Engineer: The target is NADPH-dependent F420 reductase from Methanofollis: MKVGIIGGTGGIGQGMALRLSQNHTVYIGSRKEEKAQAACEMCGYALKVLGLPFDLNPTTNQGVVDESEIVVFSIPAENLERTIDSLTGLEGKTIVSLMNPMVRTDYFKYNPPEDGSAALKLQKLLPDSKIVAAFNNIPAGKWQKLSEPLDYSVCVCSDDEDAKEKVIELVNTISELEAVNAGPLAVSPYIEAITPLVINIARFSKKRDVGVYFK

The starting nanobody, numbered sequentially along its chain, is: QVQLQESGGGLVQAGDSLRLSCAASGRTFSKLAMGWFRQAPGKEREFVAGINDNTRGTHYADFVKGRFTISRDNVKNTVYLQMNSLKPEDTAVYYCAALRLVDDDDDDSLPLYWGQGTQVTVSS

Folding the sequences together gives this model.
């Protein structure tokens, strides 16, 4: 599959690129192409040291939309509307939301927009796109640790059945990950809320890399 | 917080052999994957050879064609590149690279470390 990552130069974006590029054509997007180039070079060097195959392609955020079958939004929620306004061609695209809106007080609190979740807001902003919530709950620190298993469940939800099935397939190509169909996009508030929960668990129980696995 | 020091470069004739060494200091060497890259003047840095931490698995760029061998000594915290049958096109700065494979909660960056490089010059 051709998978592009909007804002793919951050830690999660690079981690996803390291994992997905072994089996897929991956585009790393940035507002500045030279940042995408640097991210692809670093990811490529790491995979070469490990003797792993990869297909990494630096581009702009618009290039991600133009080239990709699946577009992953790996950006802060506060930048969502500005990013959407800068892009064309999102109609009919399968778009993955991994956003977890939250605020930090004495603990991490789920903080959804009025629409009910970041994914539901994204679907409202892009009514002609196929929004899929996925990848929300993998610990950020685990993405780049290629020698360690990603033995977590990935909840996948969407109102578009074909897009949901394609993203489930994508998840299951990453070793040790297991996609679970979580139903319609209306379920996305529960999925997004897991992340502040597991962050609080890690903090108050002094644990690392807390995630979920459904048996 | 891995420090890498290459040595063993120099000027040699085509057909000669050289052995490069890369000493690693800092954190646990046995949990590092190690590699060699090279960069000729005006060219991009390219992969030469890599060695995994867990499997002793080795892998090489196609241009090596059995001429180079990577190995490691976990007692000396050193990775080696034995280069045989050297050609003028092997002339480059050779860089040691280390990939940290174990978790460090404080670091969001990709855990790849570089040495300063050692010059290899192969005259015809």

Analyst: Every structure and binding outcome here is a prediction, with no measured affinity behind it.

Engineer: What happens with Leu32→Tyr in the binder's CDR1 and Leu99→Phe in its CDR3?

Analyst: This variant ranks far worse, so the starting sequence remains the working design. Leu32 has no lasting contact with the target, while Leu99 rests against Ala46 and Leu50 on a target helix. The variant cannot be placed reliably, leaving no new contacts to inspect. A rigid phenyl ring may be too bulky at 99, though Tyr32 could also be responsible.

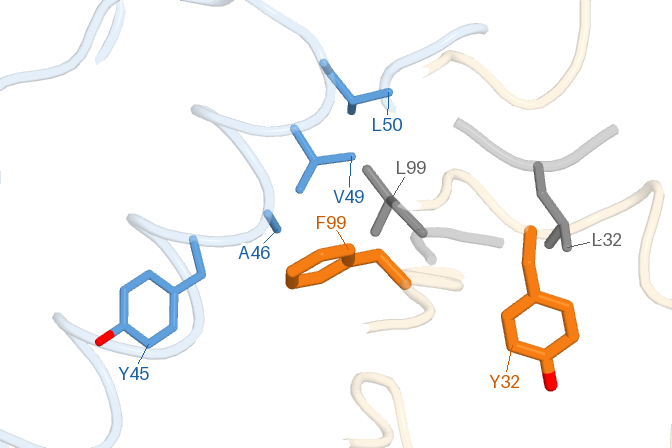
Leu99→Phe and Leu32→Tyr with target Tyr45, Ala46, Val49 and Leu50; in close-ups, old side chains are gray, new ones orange and target residues blue. The close-ups each come from a single predicted structure, whose polar contacts are dashed; some don't hold up in repeat predictions, and the text doesn't count them.

Engineer: How about Ala33→Ile in CDR1 with His59→Leu in CDR2?

Analyst: The pair is expected to reduce affinity sharply and is dropped. Ala33 only grazes target Val49 and Leu50, but His59 hydrogen-bonds to the target backbone at Lys48, Val49 and Gly51. Leucine's side chain cannot make such bonds, and isoleucine may crowd the helix. Either could explain why no dependable binding geometry emerges.

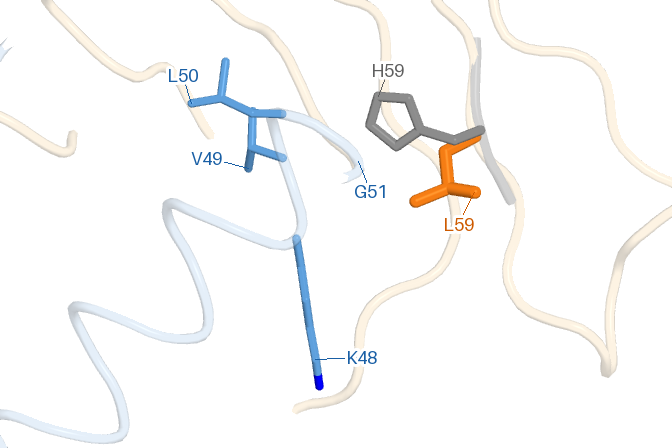
His59→Leu overlaid on the earlier design's pose, with target Lys48, Val49, Leu50 and Gly51.

Engineer: And Gly50→Tyr with His59→Gln, both in CDR2?

Analyst: That also ranks far worse, with an uncertain placement, and the working design stands. Glutamine can hydrogen-bond, though it lacks histidine's flat ring for packing. Binder Gly50 just brushes target Val49, so tyrosine may be entering a space with no room for it.

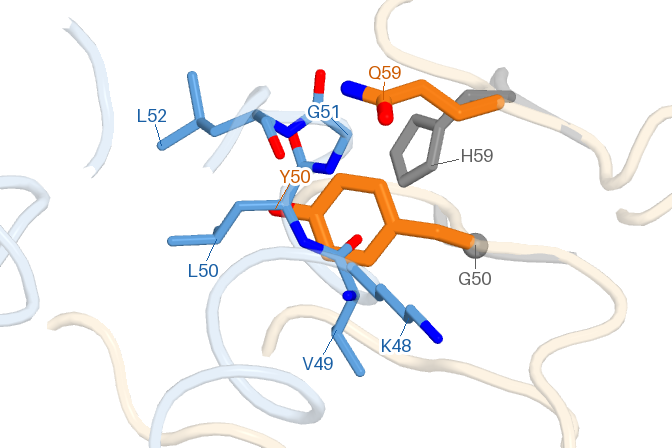
His59→Gln and Gly50→Tyr overlaid on the earlier pose, with target Lys48 through Leu52.

Engineer: What do Ala33→Pro and Leu99→Ile do?

Analyst: They are predicted to be beneficial, and this variant becomes the working design. Pro33 packs against target Leu50, which alanine hardly reached. Ile99 keeps the contact with target Ala46 and trades Leu50 for Val49. Compact nonpolar side chains seem to suit this hydrophobic helix face, although neither change is tested alone.

The binder also shifts. Its Phe47 gains contact with target Val49, its Pro111 meets Met42, and its Ser109 forms a backbone hydrogen bond with Gln14. Meanwhile, binder Leu101 lets go of target Ser147, and Asp103 stops packing against Lys145.

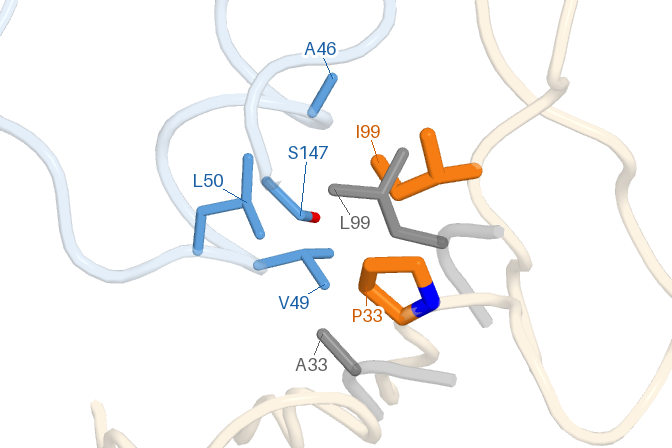
Leu99→Ile and Ala33→Pro with target Ala46, Val49, Leu50 and Ser147.

Engineer: From there, what about Pro33→Leu with Leu110→Phe in CDR3?

Analyst: Predicted affinity falls steeply, so both are left out. Pro33 sits against target Leu50 and Leu110 against target Met42, and enlarging them leaves no trustworthy model of the complex. Both replacements are hydrophobic, which suggests that the trouble lies in size or shape.

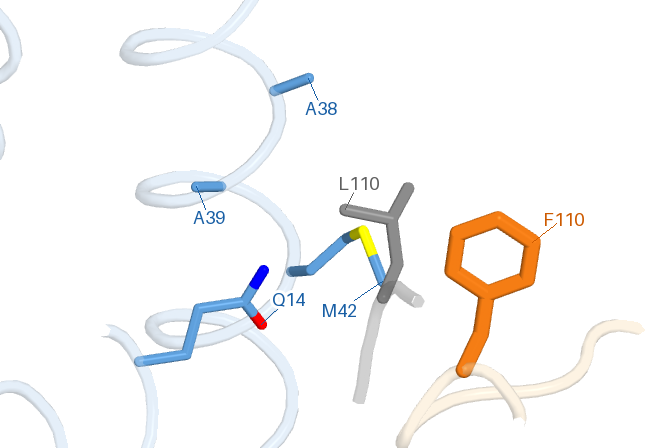
Leu110→Phe with target Gln14, Ala38, Ala39 and Met42.

Engineer: How does Gly35→Phe in CDR1 fare with Asp108→Glu in CDR3?

Analyst: The combination is predicted to be strongly deleterious and is not kept. Binder Gly35 lightly touches target Val49, and binder Asp108 forms a salt bridge with target Lys35. The variant's position on the target is unresolved. Glutamate preserves the charge, so a ring forced in beside Val49 is the likelier cause.

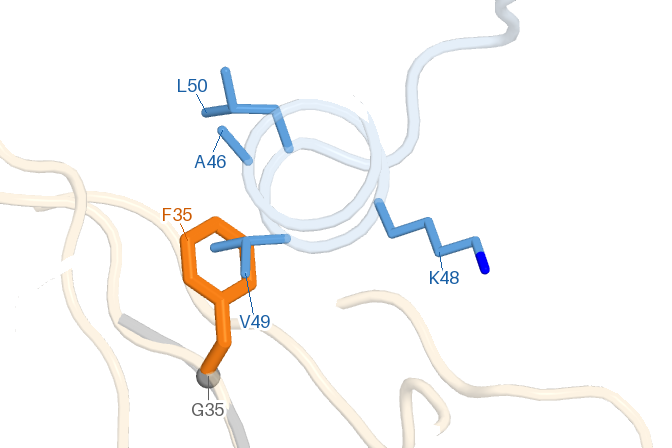
Gly35→Phe overlaid on the earlier pose, with target Ala46, Lys48, Val49 and Leu50.

Engineer: What about Gly35→Leu with Asp107→Thr in CDR3?

Analyst: It ranks far below the working design, which stays, and yields no reliable complex. Asp107 lies against target Gly10 and shares a backbone-to-backbone hydrogen bond with it. Threonine could in principle keep that bond, so suspicion again falls on added bulk near target Val49.

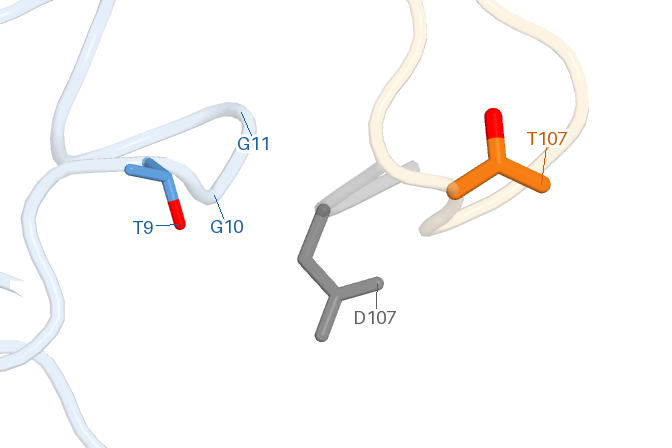
Asp107→Thr overlaid on the earlier pose, with target Thr9, Gly10 and Gly11.

Engineer: And Val102→Arg with Leu110→Met, both in CDR3?

Analyst: These are predicted to be neutral and are not carried forward. Met110 packs against target Met42 as leucine does, consistent with a flexible chain of similar size fitting there. Val102 contacts target Gln144, whereas Arg102 lies along Gly141 and Lys145. It also brings a positive charge near target Arg208, which may offset any gain from packing.

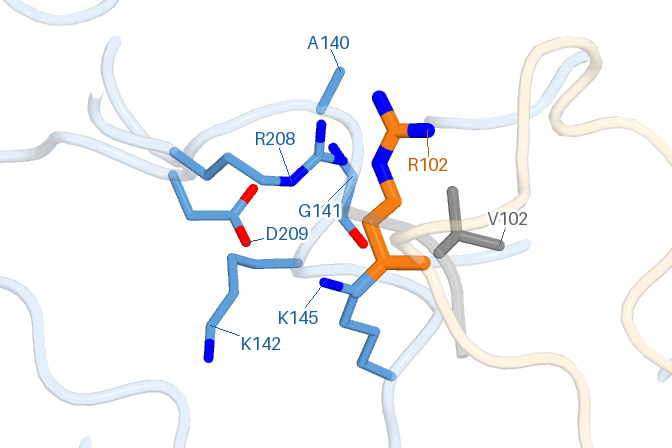
Val102→Arg, with the old binder overlaid on the new pose, beside target Ala140, Gly141, Lys142, Lys145, Arg208 and Asp209.

Engineer: What if Gly35→Leu is paired with Val102→Pro?

Analyst: A large reduction in affinity is expected, and the working design is unchanged. No convincing placement emerges. Proline would restrict the backbone where Val102 meets target Gln144, but Leu35 has now ranked far worse with different partners, so crowding at target Val49 may be explanation enough.

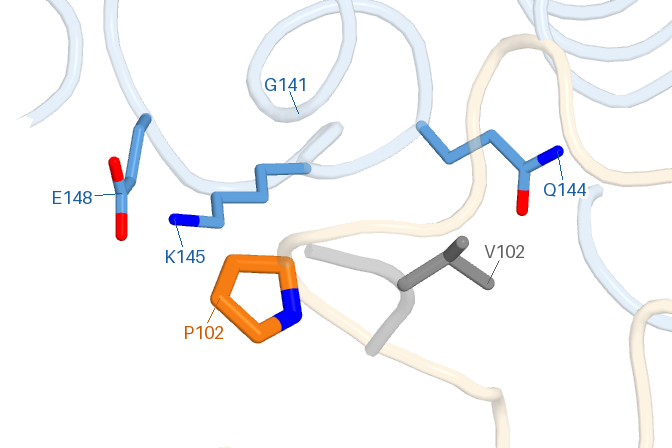
Val102→Pro overlaid on the earlier pose, with target Gly141, Gln144, Lys145 and Glu148.

Engineer: How do Gly50→Ala and Asp108→Pro compare?

Analyst: They rank far worse and are set aside, again without a settled binding geometry. Alanine adds only a methyl group near target Val49, though even that could matter in a tight spot. Proline removes the salt bridge to target Lys35 and stiffens CDR3. Their effects cannot be separated.

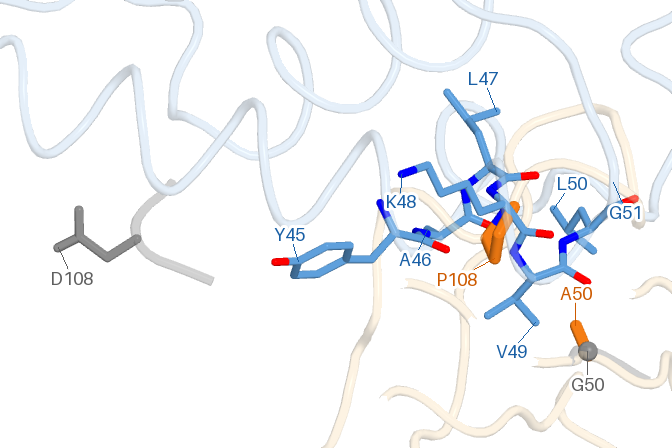
Asp108→Pro and Gly50→Ala overlaid on the earlier pose, with target Tyr45 through Gly51.

Engineer: What about Gly50→Phe with Asn54→Ser, also in CDR2?

Analyst: This pair is predicted to be highly deleterious, so it is dropped. Asn54 makes no steady contact with the target, whereas binder Gly50 borders Val49. The variant cannot be positioned with confidence, and the simplest inference is that the ring blocks the helix's approach.

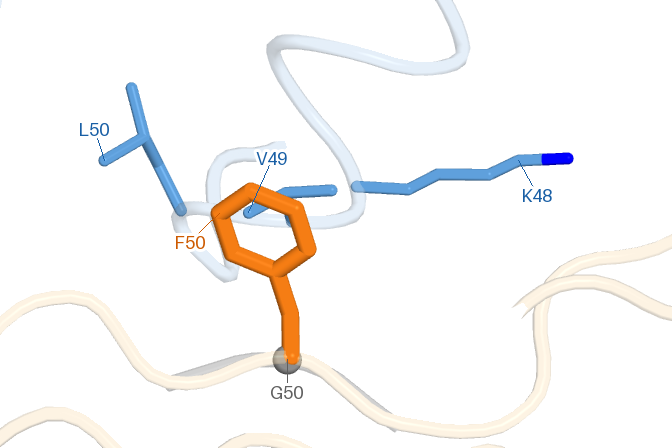
Gly50→Phe overlaid on the earlier pose, with target Lys48, Val49 and Leu50.

Engineer: And Gly35→Ile with Pro111→Ala in CDR3?

Analyst: The variant ranks much worse and is not adopted. Pro111 nestles against target Met42, Cys43 and Ala46, and alanine offers less surface. With no reliable complex, the importance of that is unclear, while isoleucine fits the pattern of side chains at binder position 35 apparently crowding target Val49.

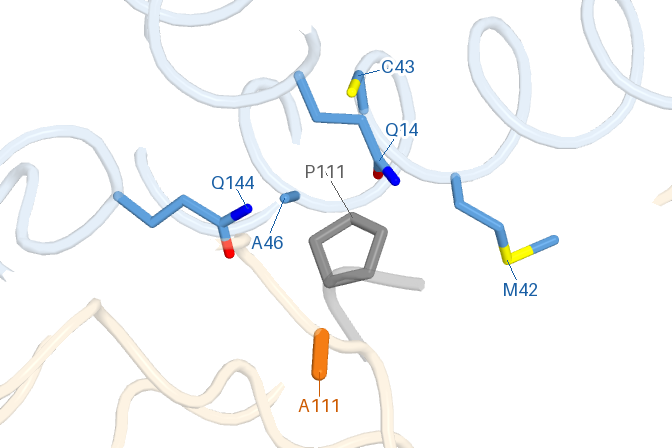
Pro111→Ala overlaid on the earlier pose, with target Gln14, Met42, Cys43, Ala46 and Gln144.

Engineer: What comes of Pro33→Phe with Ile51→Trp in CDR2?

Analyst: Together they are expected to reduce affinity greatly, and the working design holds. Pro33 already reaches target Leu50, and binder Ile51 skims Val49. Large aromatic rings may overfill this region or disturb the nanobody's own fold, but the placement is too uncertain to tell.

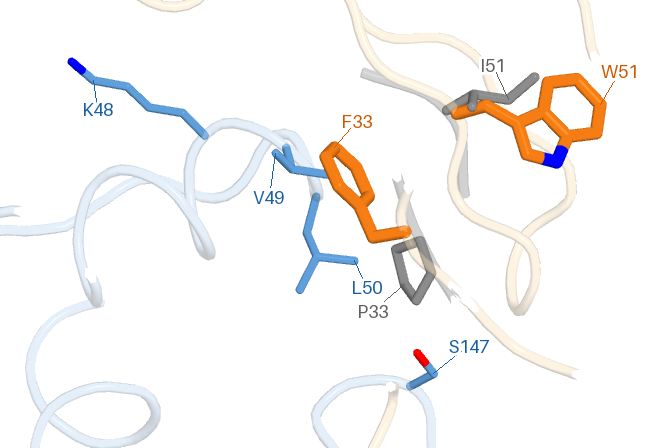
Pro33→Phe and Ile51→Trp overlaid on the earlier pose, with target Lys48, Val49, Leu50 and Ser147.

Engineer: How about Val102→Gly with Pro111→Lys?

Analyst: This variant ranks better and becomes the working design. Gly102 replaces valine's packing on target Gln144 with a backbone hydrogen bond. Lys111 makes no lasting target contact, so proline's packing on Met42, Cys43 and Ala46 is evidently dispensable here.

The binder shifts again. Its Asp108 gains a backbone hydrogen bond with target Gln144, Asp105 forms a salt bridge with Arg208, and Leu110 reaches Cys43. It gives up the hydrogen bonds from its Arg45 to target Tyr45 and its Ser109 to target Gln14, along with the salt bridge from its Asp103 to Lys145. Both changes loosen the backbone, which may let CDR3 settle against the loop carrying Gln144.

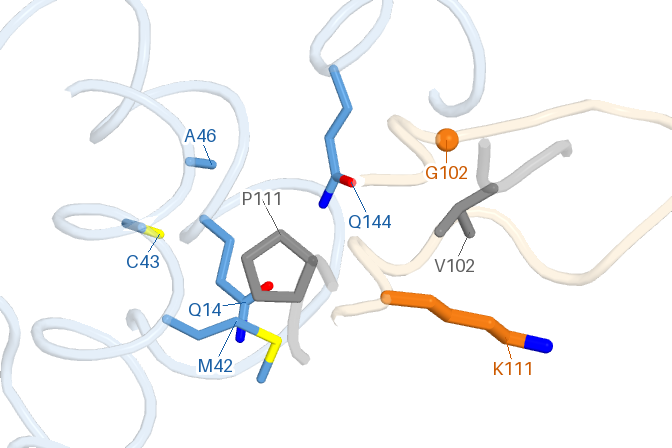
Pro111→Lys and Val102→Gly with target Gln14, Met42, Cys43, Ala46 and Gln144.

Engineer: On that background, what do Gly50→Trp and Gly102→Tyr do?

Analyst: They are predicted to be severely deleterious, leave no dependable complex and are discarded. Tyrosine might disturb Gly102's backbone bond to target Gln144, but the earlier neutral variant accommodated arginine there. Tryptophan beside target Val49 is the stronger suspect, since every variant replacing binder Gly50 ranks far worse.

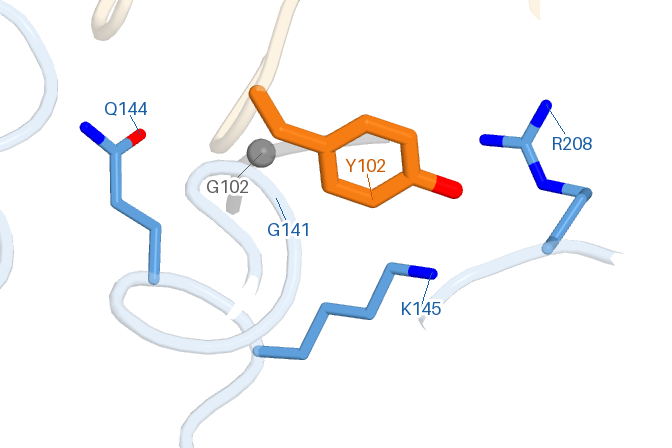
Gly102→Tyr with target Gly141, Gln144, Lys145 and Arg208.

Engineer: And Asp108→Asn with Leu112→Val in CDR3?

Analyst: These are expected to enhance affinity and join the working design. Asn108 keeps aspartate's packing on target Ala140 and its backbone hydrogen bond with Gln144, while shedding a negative charge. Val112 still touches target Met42 but no longer reaches Tyr45, and binder Asp105 loses its salt bridge with target Arg208. The contacts do not explain the improvement.

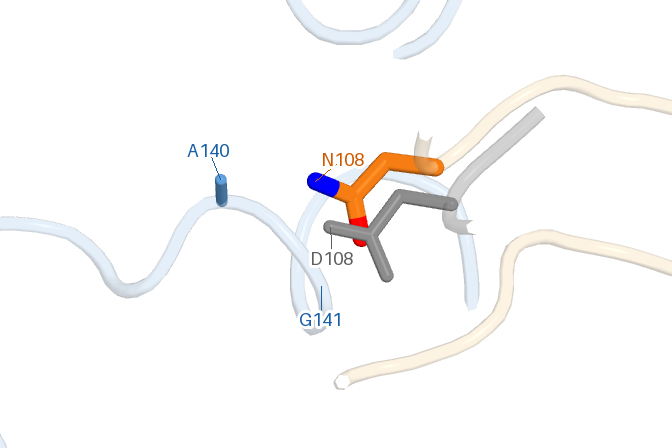
Asp108→Asn with target Ala140 and Gly141.

Engineer: Which design comes out best overall?

Analyst: The one combining Ala33→Pro, Leu99→Ile, Val102→Gly, Asp108→Asn, Pro111→Lys and Leu112→Val. It ranks far better than the start, and its interface is predicted with confidence.

Its sequence is: QVQLQESGGGLVQAGDSLRLSCAASGRTFSKLPMGWFRQAPGKEREFVAGINDNTRGTHYADFVKGRFTISRDNVKNTVYLQMNSLKPEDTAVYYCAAIRLGDDDDDNSLKVYWGQGTQVTVSS

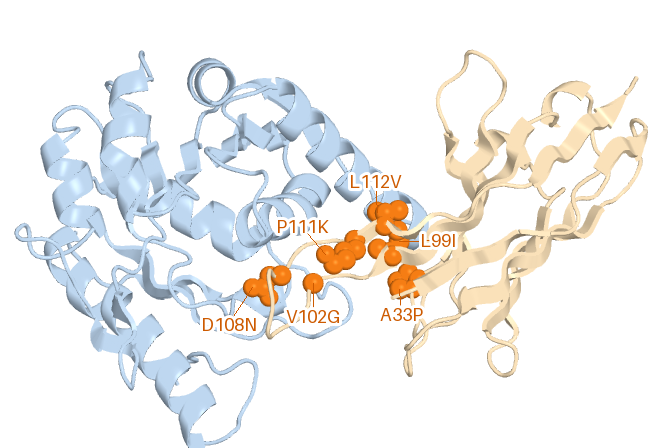
The whole final complex, with the target pale blue, the binder pale orange and side chains that differ from the start as orange spheres.

Engineer: What does this target want from a binder?

Analyst: The predictions favor a close, nonpolar fit along the target helix from Met42 to Leu50. Compact or aliphatic side chains at binder Pro33, Ile99, Leu110 and Val112 cover it, together with the framework aromatics Phe37, Phe47 and Trp114 around target Tyr45, Lys48 and Val49. At the helix's end, binder His59 supplies a ring that both packs and hydrogen-bonds to the backbone of target Leu50.

On the neighboring target loop, they favor backbone hydrogen bonds between Gln144 and binder Gly102, Asn108 and Leu110, with binder Leu101 against Leu146. An acidic side chain, binder Asp104, pairs with target Lys145 and Arg208, despite the like charge of Asp209 nearby.

The main thing to avoid appears to be bulk facing target Val49 and Leu50. Every variant that replaces binder Gly35 or Gly50, puts a larger residue than proline at 33, or removes His59 ranks far worse. Because the changes come in pairs, these patterns are inferences, but they suggest that a light touch on this helix often means there is no room left to fill.